# Editing a minibinder against a bacterial aminotransferase

The target was a bacterial aminotransferase.

Target sequence: MNTPAQLALADMLRAEPEHYLALPDFYRQKRDILVNALNESRLEILPCEGTYFLLVDYSEVSTLDDVEFCQWLTQEHGVAAIPLSVFCADPFPHKLIRLCFAKKESTLLAAAERLRQL

Starting binder sequence: SSEEVFKKAYELAQATVEYLQKNNVYFGGGSVQNYNADEIAKEDPSFRKVYEELKKEGVEVLSVQRTKQGVILEYVDKDGDIDEIFVAFKQ

Predicted complex (target, then binder):
Amino acid sequence: MNTPAQLALADMLRAEPEHYLALPDFYRQKRDILVNALNESRLEILPCEGTYFLLVDYSEVSTLDDVEFCQWLTQEHGVAAIPLSVFCADPFPHKLIRLCFAKKESTLLAAAERLRQL
Amino acid sequence: SSEEVFKKAYELAQATVEYLQKNNVYFGGGSVQNYNADEIAKEDPSFRKVYEELKKEGVEVLSVQRTKQGVILEYVDKDGDIDEIFVAFKQ
């Protein structure tokens, strides 16, 4: 169990945006796999490093709000994503979701293939 | 502007870190049981359906977070991958 190290990592990500670039090498490799596979998609990848997820804009794919889009994405394409509006108290008029990349490479490539079809 | 988009993305990444910290989610670490999932499943049929399917698949639940619009569930699947899913409330 690495609880103190995990808490230190969480504090670093919270306090210093530049420290997103200090992701451990193996998470950076997983992030790069997903990013490279999505470059051919209609999803716009936002610049967010140092976390365990990608932020993407899906406005070229759908006009649904993010909660409905995530439900549709899971139901129709088998890809799980989190709508960002759930983290905001105010109305969130953006088409943004997050995708987790803490997965093995084969899972990332399969998800990316489904996302490229959108 | 690209700076405004980056600032918003950074703020949302901070919300993700706060979620992980509040729920003691540990990559590659131990398991965390979240007993609130059973309570939410009793109250919300949509979450119950998803939660029961995941339990059949043998996943290990890492955290459950209730929001106004639904439930965020994080789990380790049978292959050892970490995934997260949002289950909207039925309304």

All structures and binding changes described here were computed from modelled interfaces rather than measured.

## 1. Y19W/E84R

With Y19W/E84R applied, predicted binding was reduced, and the starting design remained the incumbent. Binder Glu84, on strand 4, had rested against target Ile82 and formed a salt bridge with target Arg98, while Tyr19 in helix 1 had no steady contact. The variant could not be placed reliably. Repulsion between the two arginines was a likely cause, though the tryptophan may have contributed.

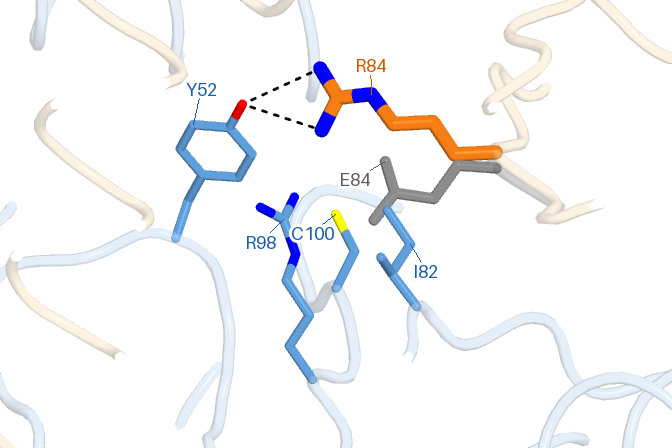
E84R near target Ile82 and Arg98, with the old side chain gray, the new one orange and target residues blue. In every panel, a dashed line is a polar contact in that particular model; the discussion ignores those that don't recur across predictions.

## 2. Q14N/D81S

In the Q14N/D81S variant, the modelled interaction was essentially preserved, and the incumbent stayed. On binder strand 4, serine kept Asp81's contact with target Lys103 and its hydrogen bond to the Lys104 backbone, which perhaps sufficed. The bond to target Thr107 disappeared, as did the salt bridge from binder Asp79 to Lys104 in the shifted pose. Binder position 14, in helix 1, stayed unengaged.

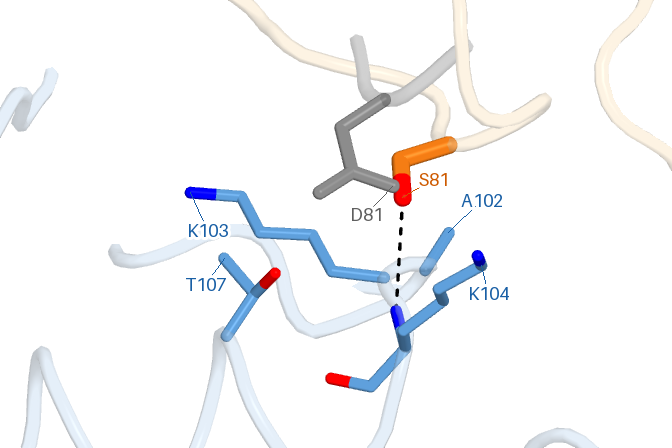
D81S beside target Lys103, Lys104 and Thr107.

## 3. E18R/I85V

On this prediction, E18R/I85V would make little difference to binding, so neither edit was kept. The pose moved, but binder position 18 in helix 1 found no lasting partner with either charge. On strand 4, valine only grazed target Ala80 and Ile82, as isoleucine had, so there was probably little packing to lose.

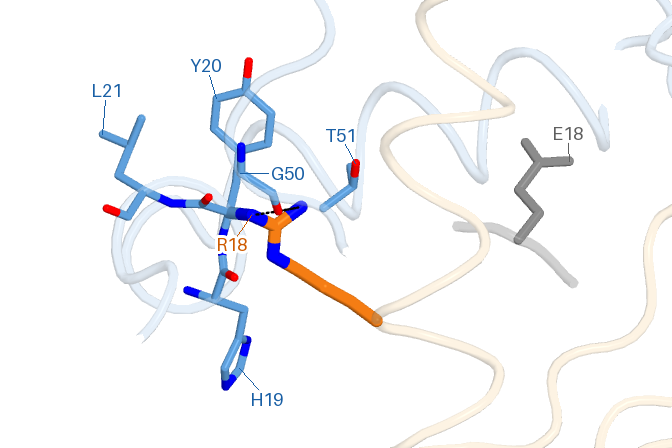
E18R near target His19, Tyr20 and Leu21, with the old binder superposed on the new pose.

## 4. Q33E/E60V/V76L

Variant Q33E/E60V/V76L showed no clear change in computed affinity and was set aside. These binder positions, on strands 1, 2 and 3 respectively, had made no persistent target contacts. The variant's placement was uncertain, however, so the tie was weak evidence that the edits were harmless.

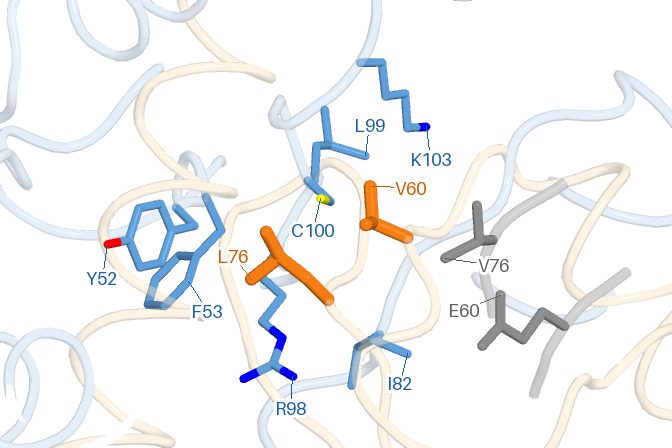
E60V and V76L, with the variant superposed on the earlier pose, shown with target Tyr52, Phe53, Arg98 and Lys103.

## 5. Q14H/F86I

With Q14H/F86I applied, binding was expected to fall, and the incumbent stood. Binder Phe86 on strand 4 had lain against target Val67, Pro83 and Val86, whereas Gln14 had no partner. A smaller, branched isoleucine might cover that hydrophobic patch poorly, but no dependable pose emerged to show this, and the edits were not separated.

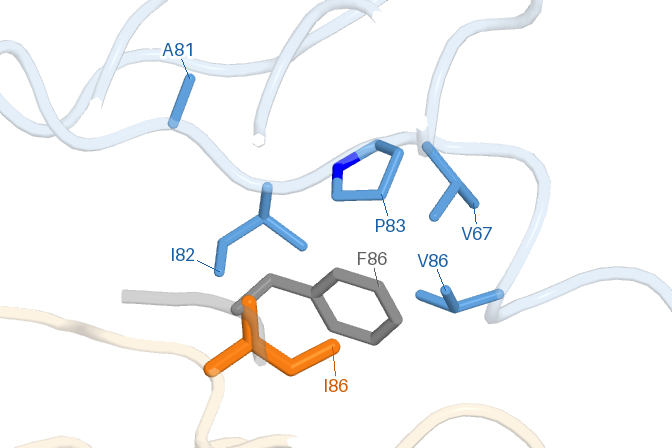
F86I at target Val67, Pro83 and Val86.

## 6. Y26E/D44S/V76E

In the Y26E/D44S/V76E variant, the predicted interaction was strengthened, making it the incumbent. Binder loop residue 26 gave up its contact with target Gln6, and neither loop position 44 nor strand 3 position 76 engaged the target before or after. The pose shifted, but contacts at the edited sites did not explain the gain.

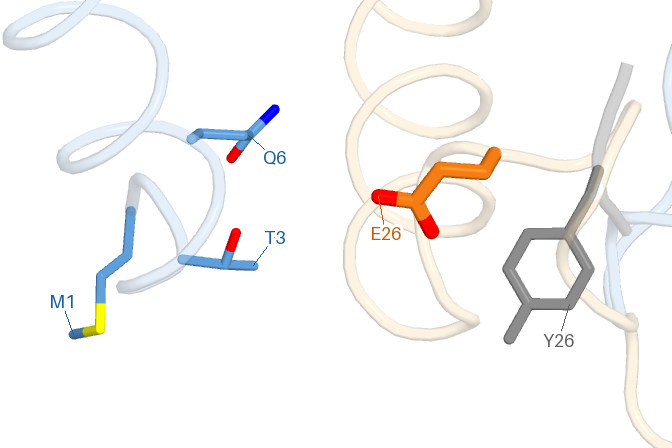
Y26E near target Met1, Thr3 and Gln6.

## 7. F27M/T67I/F86L

On this prediction, F27M/T67I/F86L would make binding much weaker, and the edits were discarded. Binder Thr67 on strand 2 and Phe86 had both touched target Val86, with the ring also covering Val67 and Pro83. Binder loop residue Phe27 had no stable contact in the incumbent. Although the variant's pose was unreliable, this second loss involving Phe86 suggested that the patch suited a broad aromatic ring.

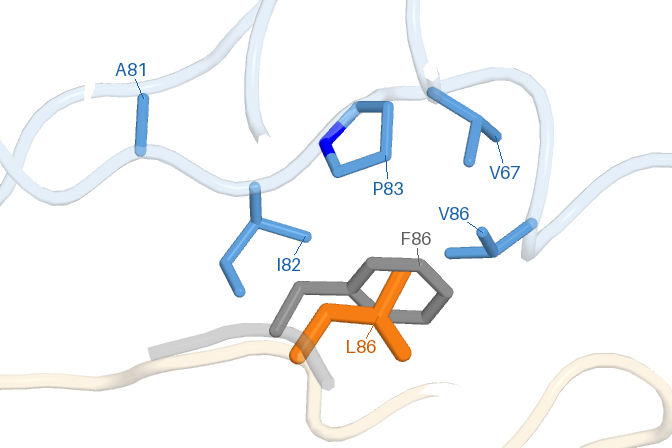
F86L at target Val67, Pro83 and Val86.

## 8. Q14E/E74D

Variant Q14E/E74D gave about the same computed affinity and was not adopted. On binder strand 3, the shorter aspartate lost Glu74's hydrogen bond to target Tyr52, while position 14 again found no partner. That bond may have been dispensable, although the binder took a different pose, which could have masked a cost.

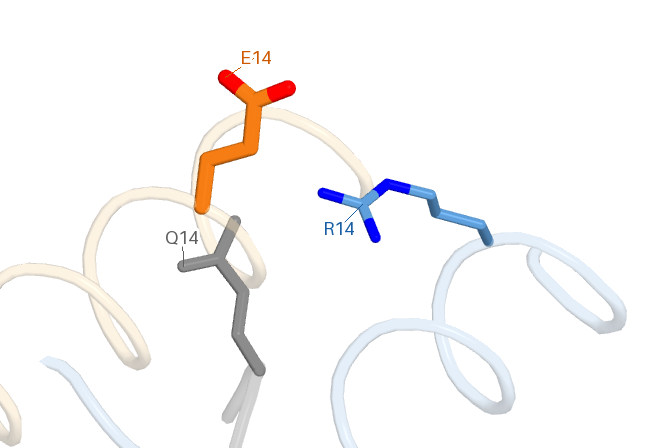
Q14E near target Arg14, with the old binder overlaid on the new pose.

## 9. F27Y/I72V

With F27Y/I72V applied, modelled binding was reduced, leaving the incumbent in place. In a shifted pose, binder Val72 on strand 3 still met target Ile82 and Phe87, and neither ring at binder position 27 held a contact. Having one carbon fewer than isoleucine, valine might have packed more loosely, but the unchanged partners left the cause unresolved.

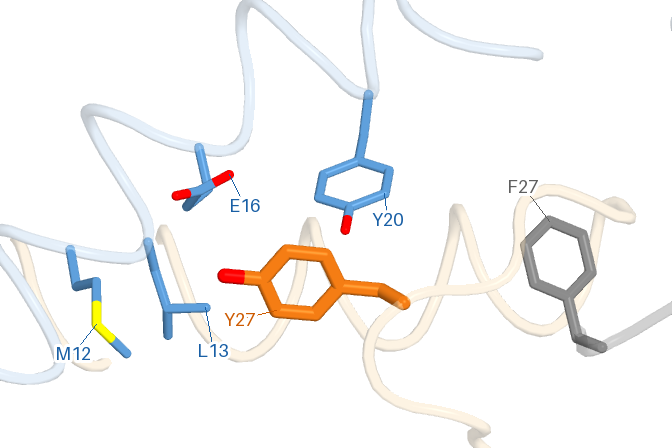
F27Y near target Met12, Leu13, Glu16 and Tyr20, with the old binder overlaid on the new pose.

## 10. E11K/I82V

In the E11K/I82V variant, the predicted interaction was roughly preserved, and neither edit was retained. Binder Ile82 on strand 4 had leaned on target Ala102 and shared a backbone hydrogen bond with it. Valine merely brushed target Cys100, Ala102 and Lys103, and binder Glu74 lost target Tyr52 as the pose moved. Position 11 in helix 1 remained unengaged, so these contacts did not explain the tolerance.

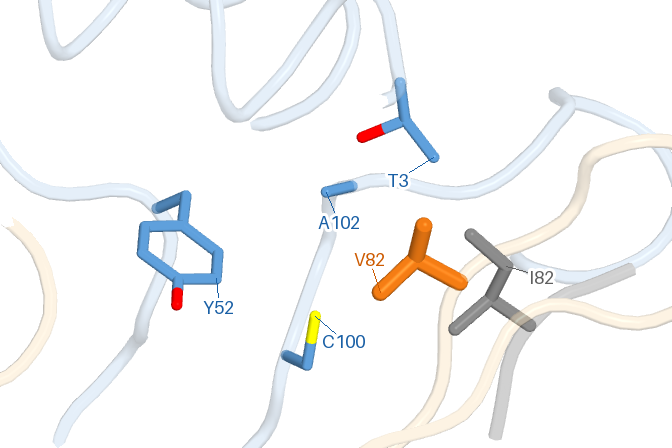
Binder I82V beside target Tyr52, Cys100 and Ala102.

## 11. Q21A/I72F/Q91S

The prediction for Q21A/I72F/Q91S was far weaker binding, so the incumbent stayed. Binder Gln21 in helix 1 and the terminal Gln91 had only skimmed target Tyr20 and Gln71, respectively. Suspicion therefore fell on binder position 72, where phenylalanine may have crowded target Ile82 and Phe87, though there was no trustworthy pose to check.

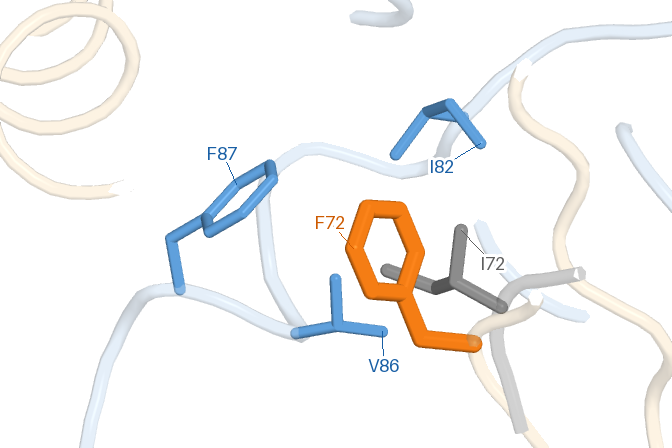
I72F against target Ile82, Val86 and Phe87.

## 12. F6M/F27P

Variant F6M/F27P left computed affinity about level and was not carried forward. The pose shifted, and methionine in binder helix 1 lost Phe6's glancing contact with target Pro47. Binder position 27 remained without a partner as proline. Apparently neither ring contributed much in this incumbent.

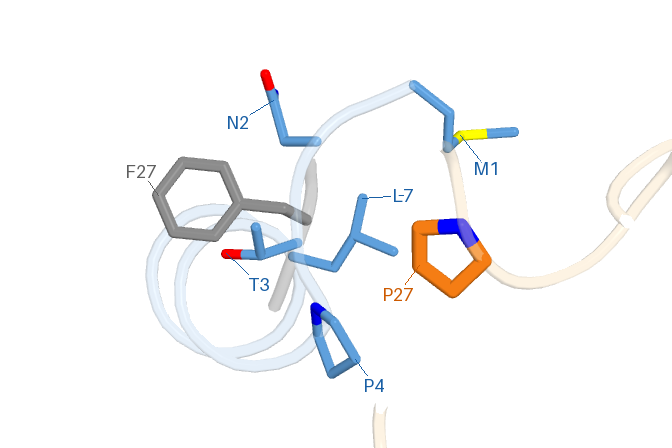
F27P near target Met1, Pro4 and Leu7, with the old binder aligned to the new pose.

## 13. L12V/D81R

With L12V/D81R applied, predicted binding was broadly maintained, and the incumbent held. Binder Arg81 gave up aspartate's hydrogen bonds to target Lys104 and Thr107, lying instead against target Phe26 and Lys104, near the like charge of Lys30. In this different pose, previously unengaged position 12 in binder helix 1 reached target Glu49, Gly50 and Thr51, possibly compensating.

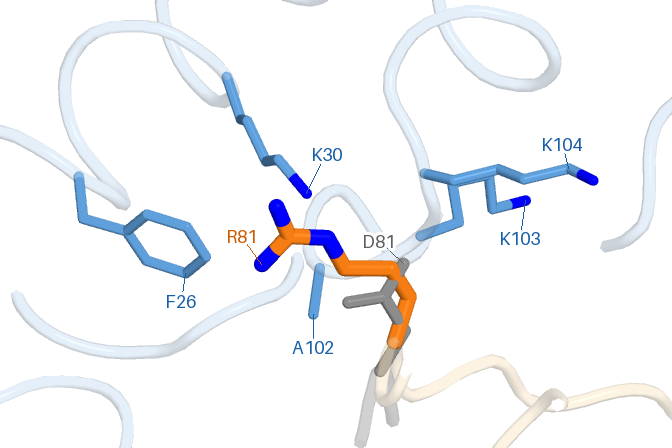
D81R near target Phe26, Lys30 and Lys104, with the old binder aligned to the new pose.

## 14. Q21W/D83Q

In the Q21W/D83Q variant, the modelled interaction was weakened, and both edits were dropped. On binder strand 4, Asp83's salt bridge to target Lys103 became a hydrogen bond from neutral glutamine, plausibly a poorer match for lysine. Other changes clouded that reading: the pose shifted, binder position 21 lost its faint contact with target Tyr20, and binder Glu74 lost target Tyr52. Binder Ile82 also gained a backbone hydrogen bond to Lys103.

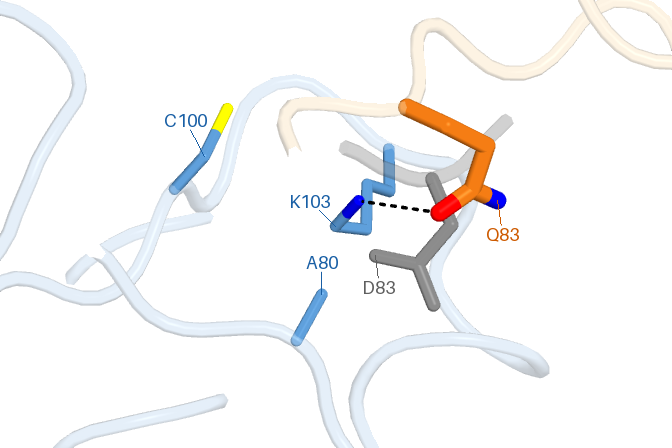
D83Q beside target Ala80, Cys100 and Lys103.

## 15. E39D/E43Y

On this prediction, E39D/E43Y would make binding much stronger, and the variant became the incumbent. Neither position, both in binder helix 2, contacted the target steadily before or after. As the pose shifted, however, binder Phe6 settled onto target Thr74, Gly78 and Ala80, whose small size could let a ring approach closely. The benefit thus seemed indirect and could not be assigned to either edit.

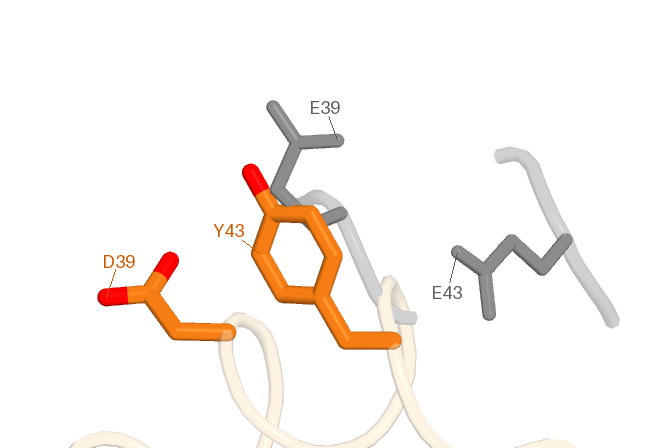
E39D/E43Y with the old binder superposed on the new pose and no target residue near enough to draw.

## 16. F6L/V61I/I82F

Variant F6L/V61I/I82F showed a large loss in computed affinity and was rejected. In a different pose, binder Leu6 kept none of the ring's contacts with target Thr74, Gly78 and Ala80. Binder Phe82 still touched target Cys100 but lost both the packing and the backbone bond with Ala102, perhaps through bulk. Either disruption could have mattered, while position 61 on strand 2 stayed uninvolved.

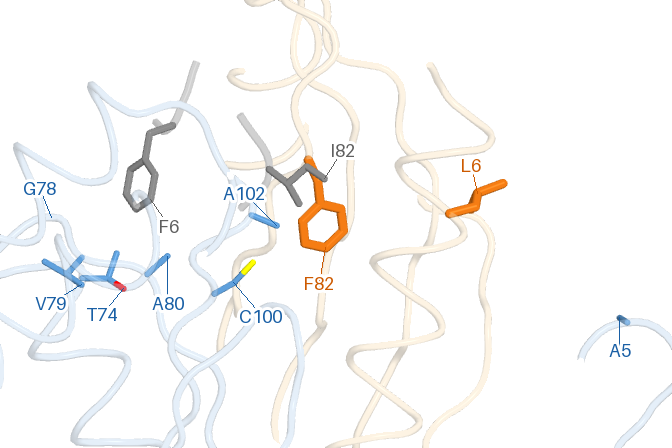
Binder I82F and F6L with target Thr74, Gly78, Ala80, Cys100 and Ala102.

## 17. S31L/D38E

With S31L/D38E applied, predicted binding was enhanced, and both edits were kept. In a binder loop, Ser31 had touched target Phe87, whereas leucine lay against target Ala89. Added nonpolar contact was a reasonable explanation, although position 38 in helix 2, without a steady partner either way, could have helped indirectly.

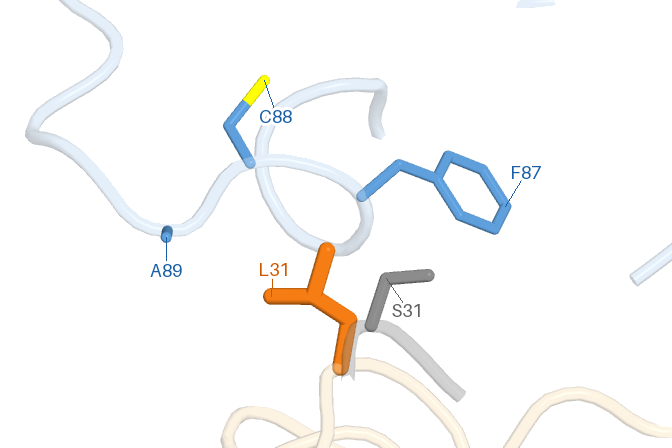
S31L beside target Phe87, Cys88 and Ala89.

## The final design and what the predictions favored

The best design carried Y26E/S31L/D38E/E39D/E43Y/D44S/V76E. It was predicted to bind far better than the start, with a confidently modelled interface.

Final sequence: SSEEVFKKAYELAQATVEYLQKNNVEFGGGLVQNYNAEDIAKYSPSFRKVYEELKKEGVEVLSVQRTKQGVILEYEDKDGDIDEIFVAFKQ

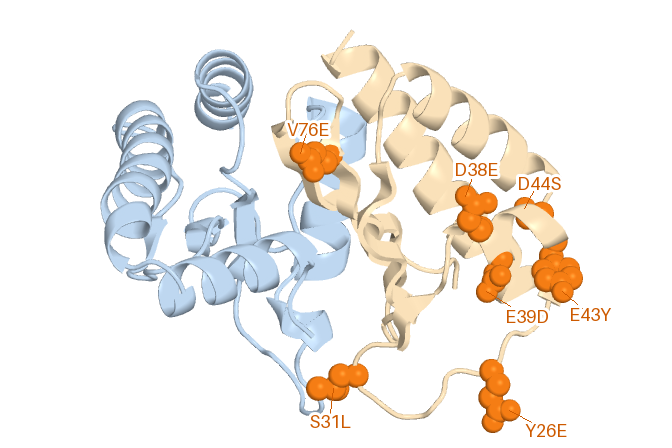
The final complex, with the target pale blue, the binder pale orange and side chains changed from the start as orange spheres.

The predictions favored closely fitted hydrophobic side chains: binder Phe86 over target Val67, Pro83 and Val86, binder Ile72 against target Ile82 and Phe87, and binder Leu31 beside target Ala89. Binder Phe6 appeared important once it reached target Thr74, Gly78 and Ala80.

They also favored acids facing the target's basic residues, particularly binder Asp83 at Lys103 and Glu84 at Arg98. Binder Glu74 and Asp81 were more forgiving, and binder position 82, beside target Ala102, accepted isoleucine or valine.

The changes to avoid were removing the charge at binder position 83, reversing it at 84, resizing Ile72, enlarging residue 82, and replacing an engaged phenylalanine with an aliphatic side chain, each inferred from combined edits. Positions outside the interface also deserved attention, since their edits accompanied a large predicted gain, apparently by changing how the binder sat.